# Reading a nanobody interface on an MmcQ/YjbR protein

The nanobody in this tutorial covers a patch of loops and strands on an MmcQ/YjbR family DNA-binding protein from Flavobacteriales, where aromatic rings lie among polar and charged side chains. All structures and binding outcomes here are computed, and none has been measured.

Target sequence: MHYEKLREACLSLPHVTEDFPFDQHTLVMRVGNKIFAFLPLEKTPAQISLKMTPENVLETRAQYPAVEPGWHLNKKFWNQVIMDGSIDPEIIGGWIKDSYGLIFASLPKKVQAELQ

Starting nanobody: QVQLVESGGGSVQAGGSLRLSCAASGSISSIYAMGWFRQAPGKEREGVAALLIGEGIIYYADSVKGRFTVSLDNAKNTVYLQMNSLKPEDTALYYCAAAAEDNGNLMGPASYKYWGQGTQVTVSA

This is the structural model for those sequences.
Amino acid sequence: MHYEKLREACLSLPHVTEDFPFDQHTLVMRVGNKIFAFLPLEKTPAQISLKMTPENVLETRAQYPAVEPGWHLNKKFWNQVIMDGSIDPEIIGGWIKDSYGLIFASLPKKVQAELQ
Amino acid sequence: QVQLVESGGGSVQAGGSLRLSCAASGSISSIYAMGWFRQAPGKEREGVAALLIGEGIIYYADSVKGRFTVSLDNAKNTVYLQMNSLKPEDTALYYCAAAAEDNGNLMGPASYKYWGQGTQVTVSA
Repeated sequence: MHYEKLREACLSLPHVTEDFPFDQHTLVMRVGNKIFAFLPLEKTPAQISLKMTPENVLETRAQYPAVEPGWHLNKKFWNQVIMDGSIDPEIIGGWIKDSYGLIFASLPKKVQAELQ
Repeated sequence: QVQLVESGGGSVQAGGSLRLSCAASGSISSIYAMGWFRQAPGKEREGVAALLIGEGIIYYADSVKGRFTVSLDNAKNTVYLQMNSLKPEDTALYYCAAAAEDNGNLMGPASYKYWGQGTQVTVSA
């Protein structure tokens, strides 16, 4: 997958915004003003960093060579996924939805209600 | 109003380690992000790391990736910068900074309202 497809998958989810909070090249995706995805646009091949449960972080790294620790992030909760063609785009899309769901669930309940 | 006080600077030989501390006080519940910056003589102040407080996300400059680690002690309202494998090019005045809101470019100094006085780090060859 290329960055435009990754970006489209993130933006298809409800109430998603995008911005560059750290530098001019690292695009982030937010829900409720919290980050659920990192897209470092200068990297080749493309990659996306996503939040997972601590258990799923370890399981996905063990199962997929293209899944690595999020070196710029807290690696207990964040993986980077390399778009080297080895992982089915539907699986990547599911992980995007899972990261969104984890972040949404962490929002204050009033904010969750406003976004539904 | 937020006050920031850095400590832990000093002189070390290349390959050595230092740990910087940034103690925050005042209206700290309003802090969105904290940053570590450095300024070498004759150079612009540059971002070393940014910490998003509510999310616990830490972002590092490529030049320090794998060598520097940020941590937070919530009980002491103190952010640490553990600096390992120090190089002469790490020599600089190191600053702690805090932002009350997301103004973009948290690796840039313009996004930060509150600053500490700085602590000197000198790495000799």

Numbering runs sequentially along each chain, without an antibody scheme. The patch includes the target's loop from Phe20 to Gln24, another bearing His72, and strand residues such as Arg30, Ile35 and Phe38. The binder meets it mainly through its CDR2 and CDR3 loops and nearby framework. Each variant mutates the best design so far.

## Isoleucine 58 to lysine, tyrosine 59 to serine

Would these CDR2 mutations strengthen the binder's grip?

Prediction: No, they weaken it greatly, and no reliable binding pose emerges. Ile58 only grazes the target, but Tyr59 rests against target Phe22 and His72 and hydrogen-bonds to Asp23 and Thr26. Serine probably cannot span that space, though the lysine may also contribute.

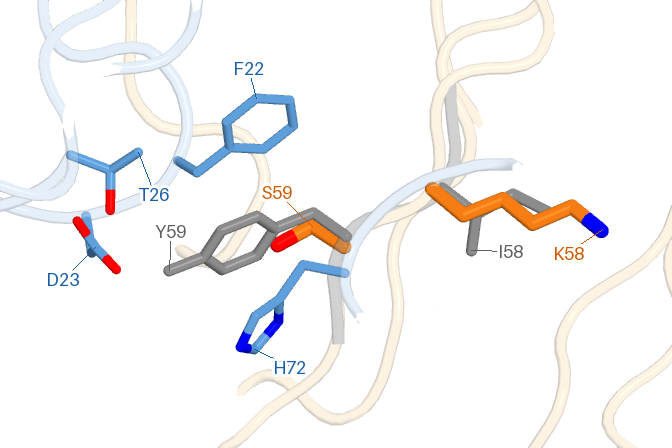
Isoleucine 58 to lysine and tyrosine 59 to serine on the earlier pose, with old side chains gray, new ones orange, and target Phe22, Asp23, Thr26 and His72 blue. These views use one predicted model apiece and draw its polar contacts as dashes; the text counts only contacts that most of the models share.

## Leucine 52 to lysine

Is a positive charge here favourable or unfavourable for binding?

Prediction: Strongly unfavourable. Leu52 in CDR2 lies against target Phe22, and with lysine the binder has no convincing placement. Burying a charge beside that ring is probably costly.

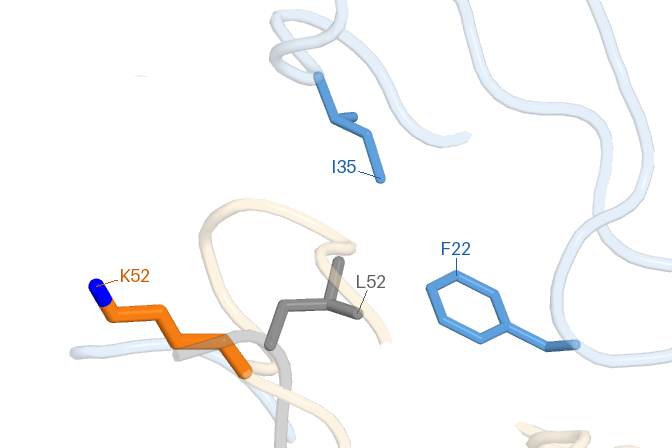
Leucine 52 to lysine, with target Phe22 and Ile35.

## Leucine 106 to valine, methionine 107 to tryptophan

Does this CDR3 variant improve binding?

Prediction: No, it is a large regression. Both original side chains touch target Phe22, while their backbones hydrogen-bond to Pro21 and Phe22 respectively. The variant's pose is uncertain; branched valine or bulky tryptophan could disturb that close pairing.

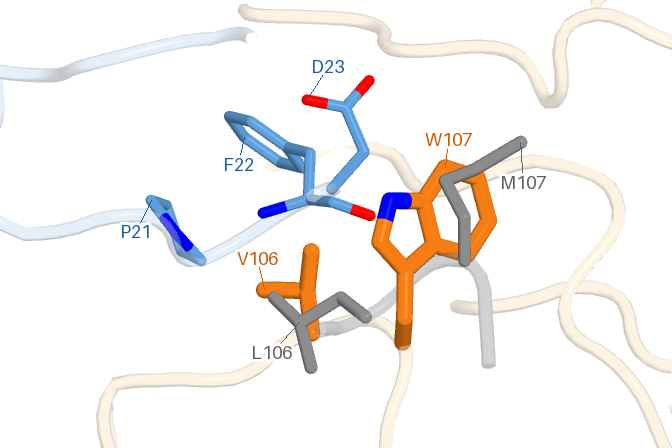
Leucine 106 to valine and methionine 107 to tryptophan, with target Pro21 and Phe22.

## Aspartate 102 to glutamate, glycine 104 to alanine

Would these small CDR3 enlargements tighten the grip?

Prediction: No, binding stays roughly where it was. Position 102 trades a salt bridge with target Arg30, and a possible repulsion from Asp19, for a hydrogen bond to Asn33. Position 104 remains peripheral. Binder Glu55 now pairs with Arg30, perhaps compensating. The starting design stays in place.

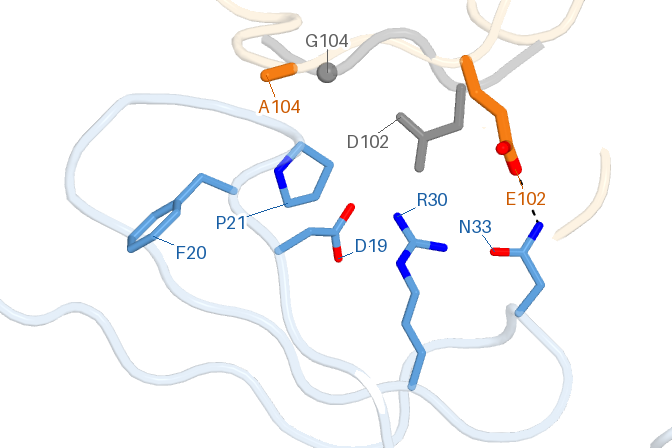
Aspartate 102 to glutamate and glycine 104 to alanine, with target Asp19, Arg30 and Asn33.

## Asparagine 105 to phenylalanine, leucine 106 to tyrosine

Are two rings here favourable or unfavourable?

Prediction: Very unfavourable, with no dependable complex. The original residues pair their backbones with the target loop at Phe20 and Pro21. The larger side chains may crowd this pairing, though their effects cannot be separated.

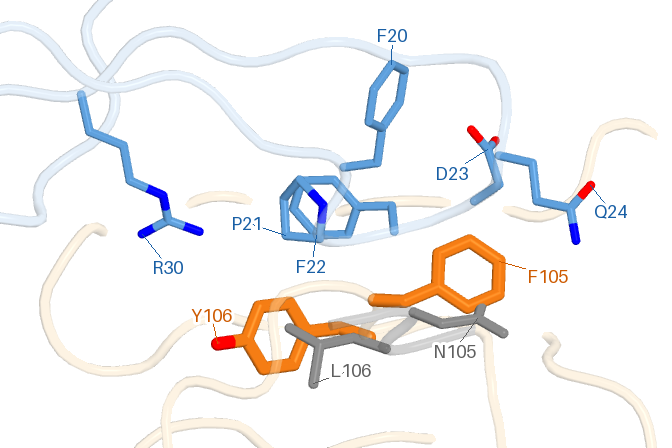
Asparagine 105 to phenylalanine and leucine 106 to tyrosine on the earlier pose, with target Phe20 through Gln24.

## Leucine 52 to aspartate

Does a negative charge here improve binding?

Prediction: No, binding is far worse and the pose unreliable. Both charges now fare badly at this position, suggesting that target Phe22 needs a nonpolar neighbour.

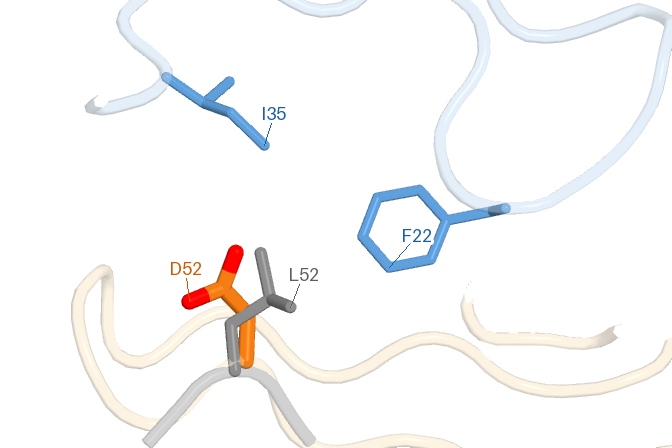
Leucine 52 to aspartate on the earlier pose, with target Phe22 and Ile35.

## Asparagine 105 to arginine

Would arginine at this CDR3 position strengthen the grip?

Prediction: Yes, it strengthens binding. The backbone hydrogen bond to target Pro21 remains, the one to Phe20 goes, and binder Glu55 gains a salt bridge with target Arg30. A positive charge may suit this acidic stretch of the target, although the arginine forms no salt bridge itself. The mutation is carried forward.

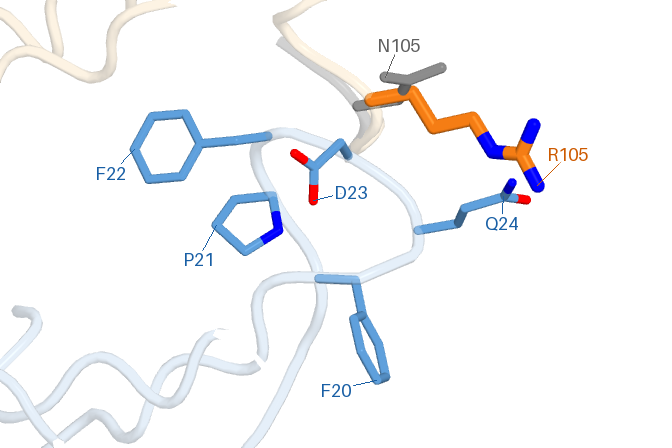
Asparagine 105 to arginine, with target Phe20 through Gln24.

## Glycine 104 to serine, arginine 105 to glutamate

Is this pair favourable or unfavourable?

Prediction: Heavily unfavourable, leaving the binder without a clear placement. Gly104 only brushes the target, while Arg105 bonds to the backbone of target Pro21. Glutamate may be repelled by the target's Asp19 or Asp23, or serine may restrict a turn that glycine allows.

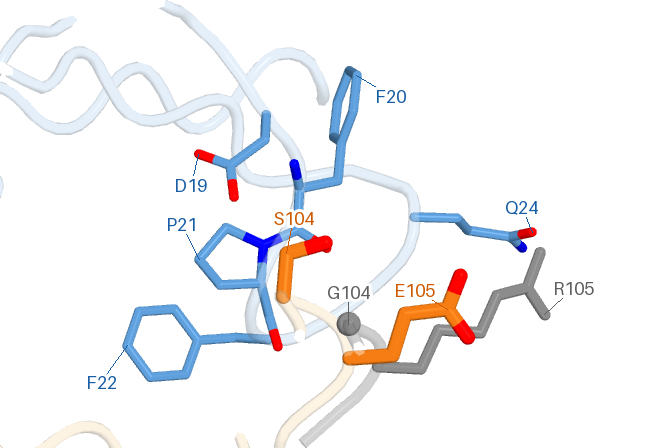
Glycine 104 to serine and arginine 105 to glutamate on the earlier pose, with target Asp19, Pro21 and Gln24.

## Methionine 107 to phenylalanine, lysine 113 to aspartate

Do these CDR3 mutations improve binding?

Prediction: Yes, an improvement. Phe107 keeps methionine's backbone bond and packing with target Phe22, possibly with a better ring-to-ring fit. Position 113 has no lasting target contact before or after.

Elsewhere, binder Tyr59 loses its hydrogen bonds to target Asp23 and Thr26 but reaches Leu73, and binder Tyr60 and Asp62 engage target His72 more fully. Neither mutation can take sole credit, and both are kept.

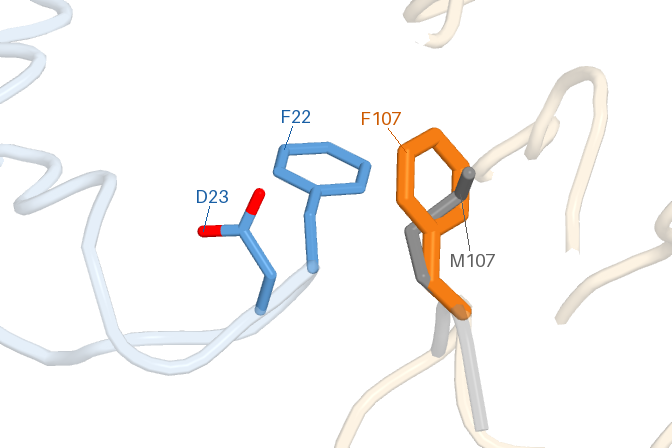
Methionine 107 to phenylalanine, with target Phe22 and Asp23.

## Methionine 34 to valine, glutamate 101 to glutamine

Would these CDR1 and CDR3 mutations strengthen the grip?

Prediction: Yes, binding is stronger. Neither position touches the target steadily in either form, so the contacts do not explain the gain. Both mutations join the best design so far.

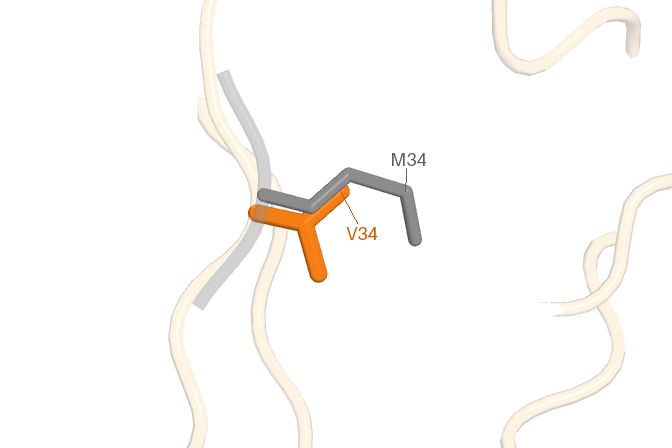
Methionine 34 to valine, with no target residue close enough to draw.

## Tyrosine 59 to arginine, leucine 106 to isoleucine

Is this combination favourable or unfavourable?

Prediction: Sharply unfavourable, with no trustworthy pose. Tyr59 now nestles among target Phe22, Thr26, Phe38, His72 and Leu73, a largely nonpolar setting that probably suits arginine poorly. Isoleucine's branching may also strain the backbone bonds from position 106 to target Pro21 and Phe22.

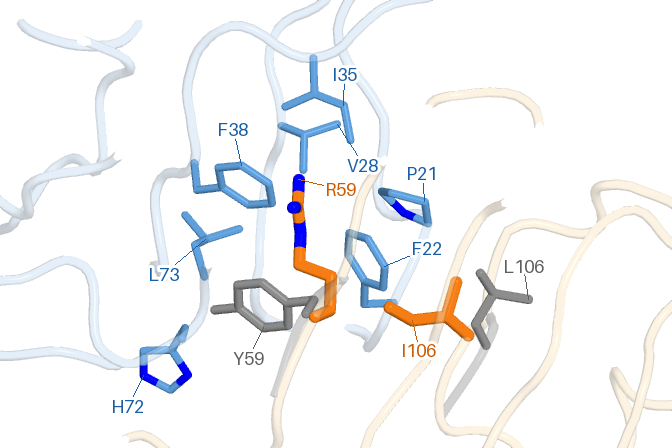
Tyrosine 59 to arginine and leucine 106 to isoleucine on the earlier pose, with target Pro21, Phe22, Phe38 and His72.

## Arginine 105 to phenylalanine, leucine 106 to tyrosine

Does this aromatic pair improve binding in the updated design?

Prediction: No, it is again a large regression, and the pose is uncertain. Arg105 by now lies along target Phe22, Asp23 and Gln24, with Leu106 also against Phe22. Two rings may be too bulky for this close approach.

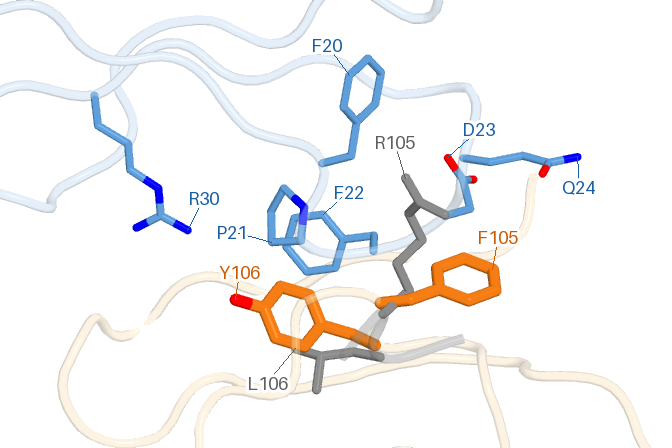
Arginine 105 to phenylalanine and leucine 106 to tyrosine on the earlier pose, with target Phe20 through Gln24.

## Isoleucine 58 to aspartate

Would aspartate at this CDR2 position tighten the grip?

Prediction: No, it weakens it greatly. Either side chain only skims target His72 and Leu73, but the neighbours change. Binder Tyr60 loses its backbone hydrogen bonds to His72, and Tyr59 loses contact with Leu73 while regaining a bond to target Thr26. Isoleucine may help hold this stretch of binder in shape.

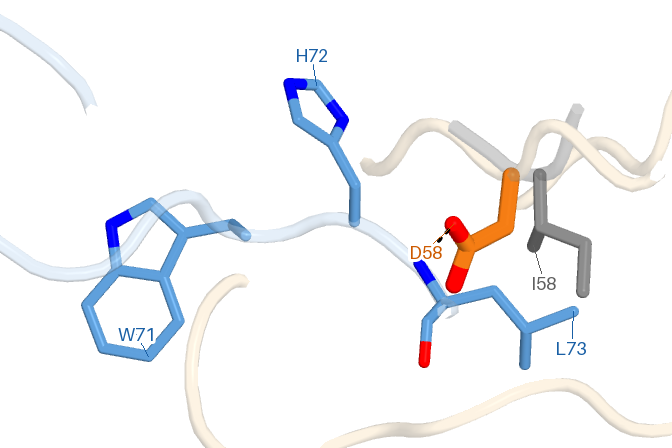
Isoleucine 58 to aspartate, with target Trp71, His72 and Leu73.

## Tyrosine 59 to threonine, leucine 106 to phenylalanine

Is shrinking one side chain and enlarging the other favourable or unfavourable?

Prediction: Highly unfavourable, and no credible complex results. Threonine probably leaves a gap where Tyr59 bridges target Phe22 and His72, while phenylalanine may crowd the target loop at Pro21.

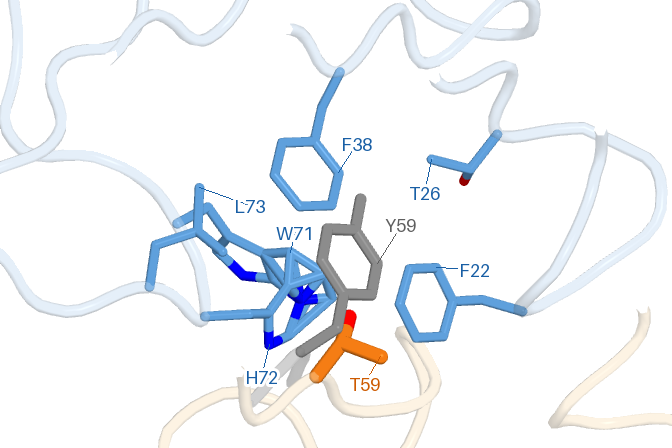
Tyrosine 59 to threonine, with target Phe22, Phe38 and His72.

## Leucine 52 to phenylalanine, tyrosine 59 to leucine

Do these hydrophobic replacements improve binding?

Prediction: No, binding is far worse, with no settled pose. Both original residues touch target Phe22. Since the replacements are nonpolar, shape probably matters too at one or both positions.

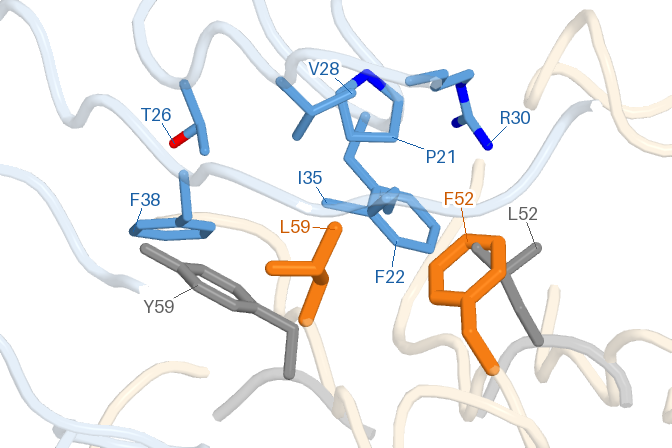
Leucine 52 to phenylalanine and tyrosine 59 to leucine, with target Phe22, Ile35 and Phe38.

## Leucine 52 to methionine, glutamate 55 to leucine

Would this CDR2 pair strengthen the grip?

Prediction: No, it weakens it severely, and the placement becomes doubtful. Leucine cannot reproduce Glu55's salt bridge with target Arg30 or its hydrogen bond to the backbone of Ile35. Methionine may also fit target Phe22 less snugly.

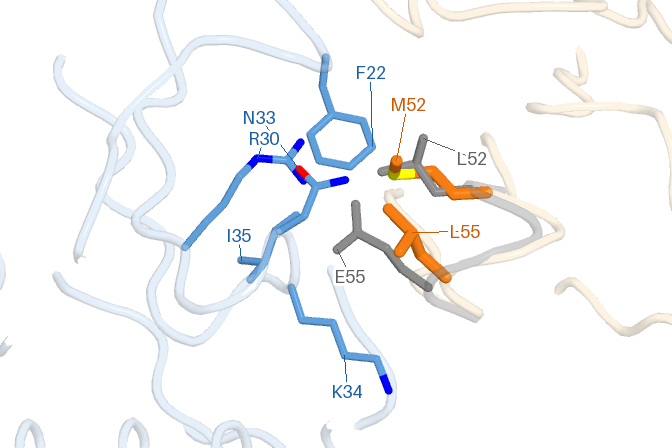
Leucine 52 to methionine and glutamate 55 to leucine on the earlier pose, with target Phe22, Arg30 and Ile35.

## Arginine 105 to lysine, leucine 106 to aspartate

Are these CDR3 mutations favourable or unfavourable?

Prediction: Very unfavourable, without a reliable pose. Lysine preserves the positive charge, so the likelier cause is aspartate, which replaces a nonpolar contact on target Phe22 with a charge near Asp23.

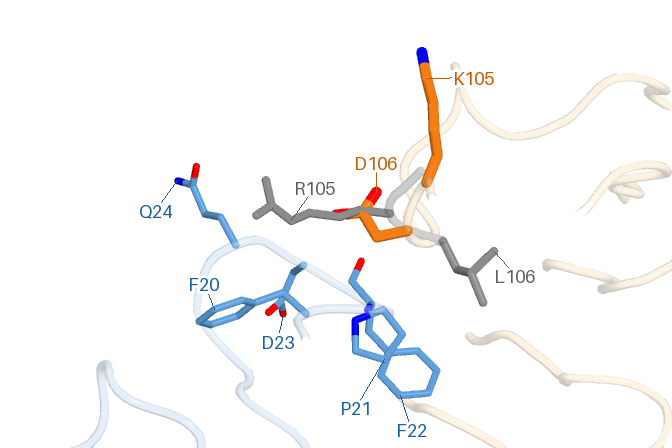
Arginine 105 to lysine and leucine 106 to aspartate on the earlier pose, with target Phe20 through Gln24.

## Glutamate 55 to aspartate, arginine 105 to phenylalanine

Does this variant improve binding?

Prediction: No, binding is about the same, but the binder sits differently. Asp55 lacks glutamate's contacts with target Arg30 and Ile35 and merely grazes Lys76. Phe105 lies among target Phe22, Thr26, Phe38, Trp71, His72 and Leu73, largely the site binder Tyr59 occupies in the earlier pose. This hints that the site favours a ring. Neither mutation is kept.

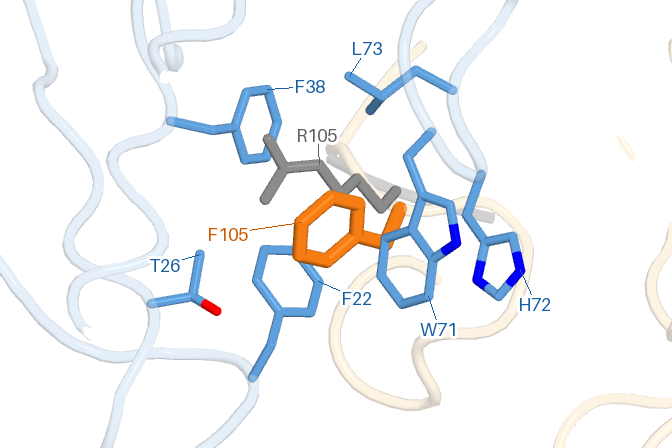
Arginine 105 to phenylalanine, with the old binder laid onto the new pose beside target Phe22, Phe38, Trp71 and His72.

## What this target wants from a binder

The best design overall is predicted to bind far better than the start, with a confidently modelled interface. It carries methionine 34 to valine, glutamate 101 to glutamine, asparagine 105 to arginine, methionine 107 to phenylalanine and lysine 113 to aspartate.

Final nanobody: QVQLVESGGGSVQAGGSLRLSCAASGSISSIYAVGWFRQAPGKEREGVAALLIGEGIIYYADSVKGRFTVSLDNAKNTVYLQMNSLKPEDTALYYCAAAAQDNGRLFGPASYDYWGQGTQVTVSA

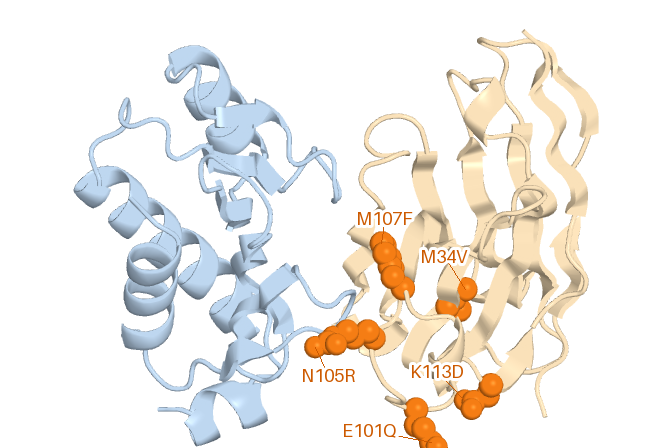
The final complex, with the target pale blue, the binder pale orange and the mutated side chains as orange spheres.

The predictions favour surrounding target Phe22 with well-fitted hydrophobic side chains: binder Ala50, Leu52, Tyr59, Leu106 and Phe107. The backbones at 106 and 107 pair with that target loop, and arginine suits position 105 better than asparagine. On the flanks, binder Glu55 offers an acid long enough to reach target Arg30, while binder Tyr60, Asp62 and Lys65 hold target His72.

The predictions argue against a charge at binder position 52 and against aspartate at 58, despite that position's slight contact. Every variant replacing Tyr59 or Leu106 also fares far worse. Each of those includes a second mutation, but the safest reading is to keep tyrosine at 59 and leucine at both 52 and 106.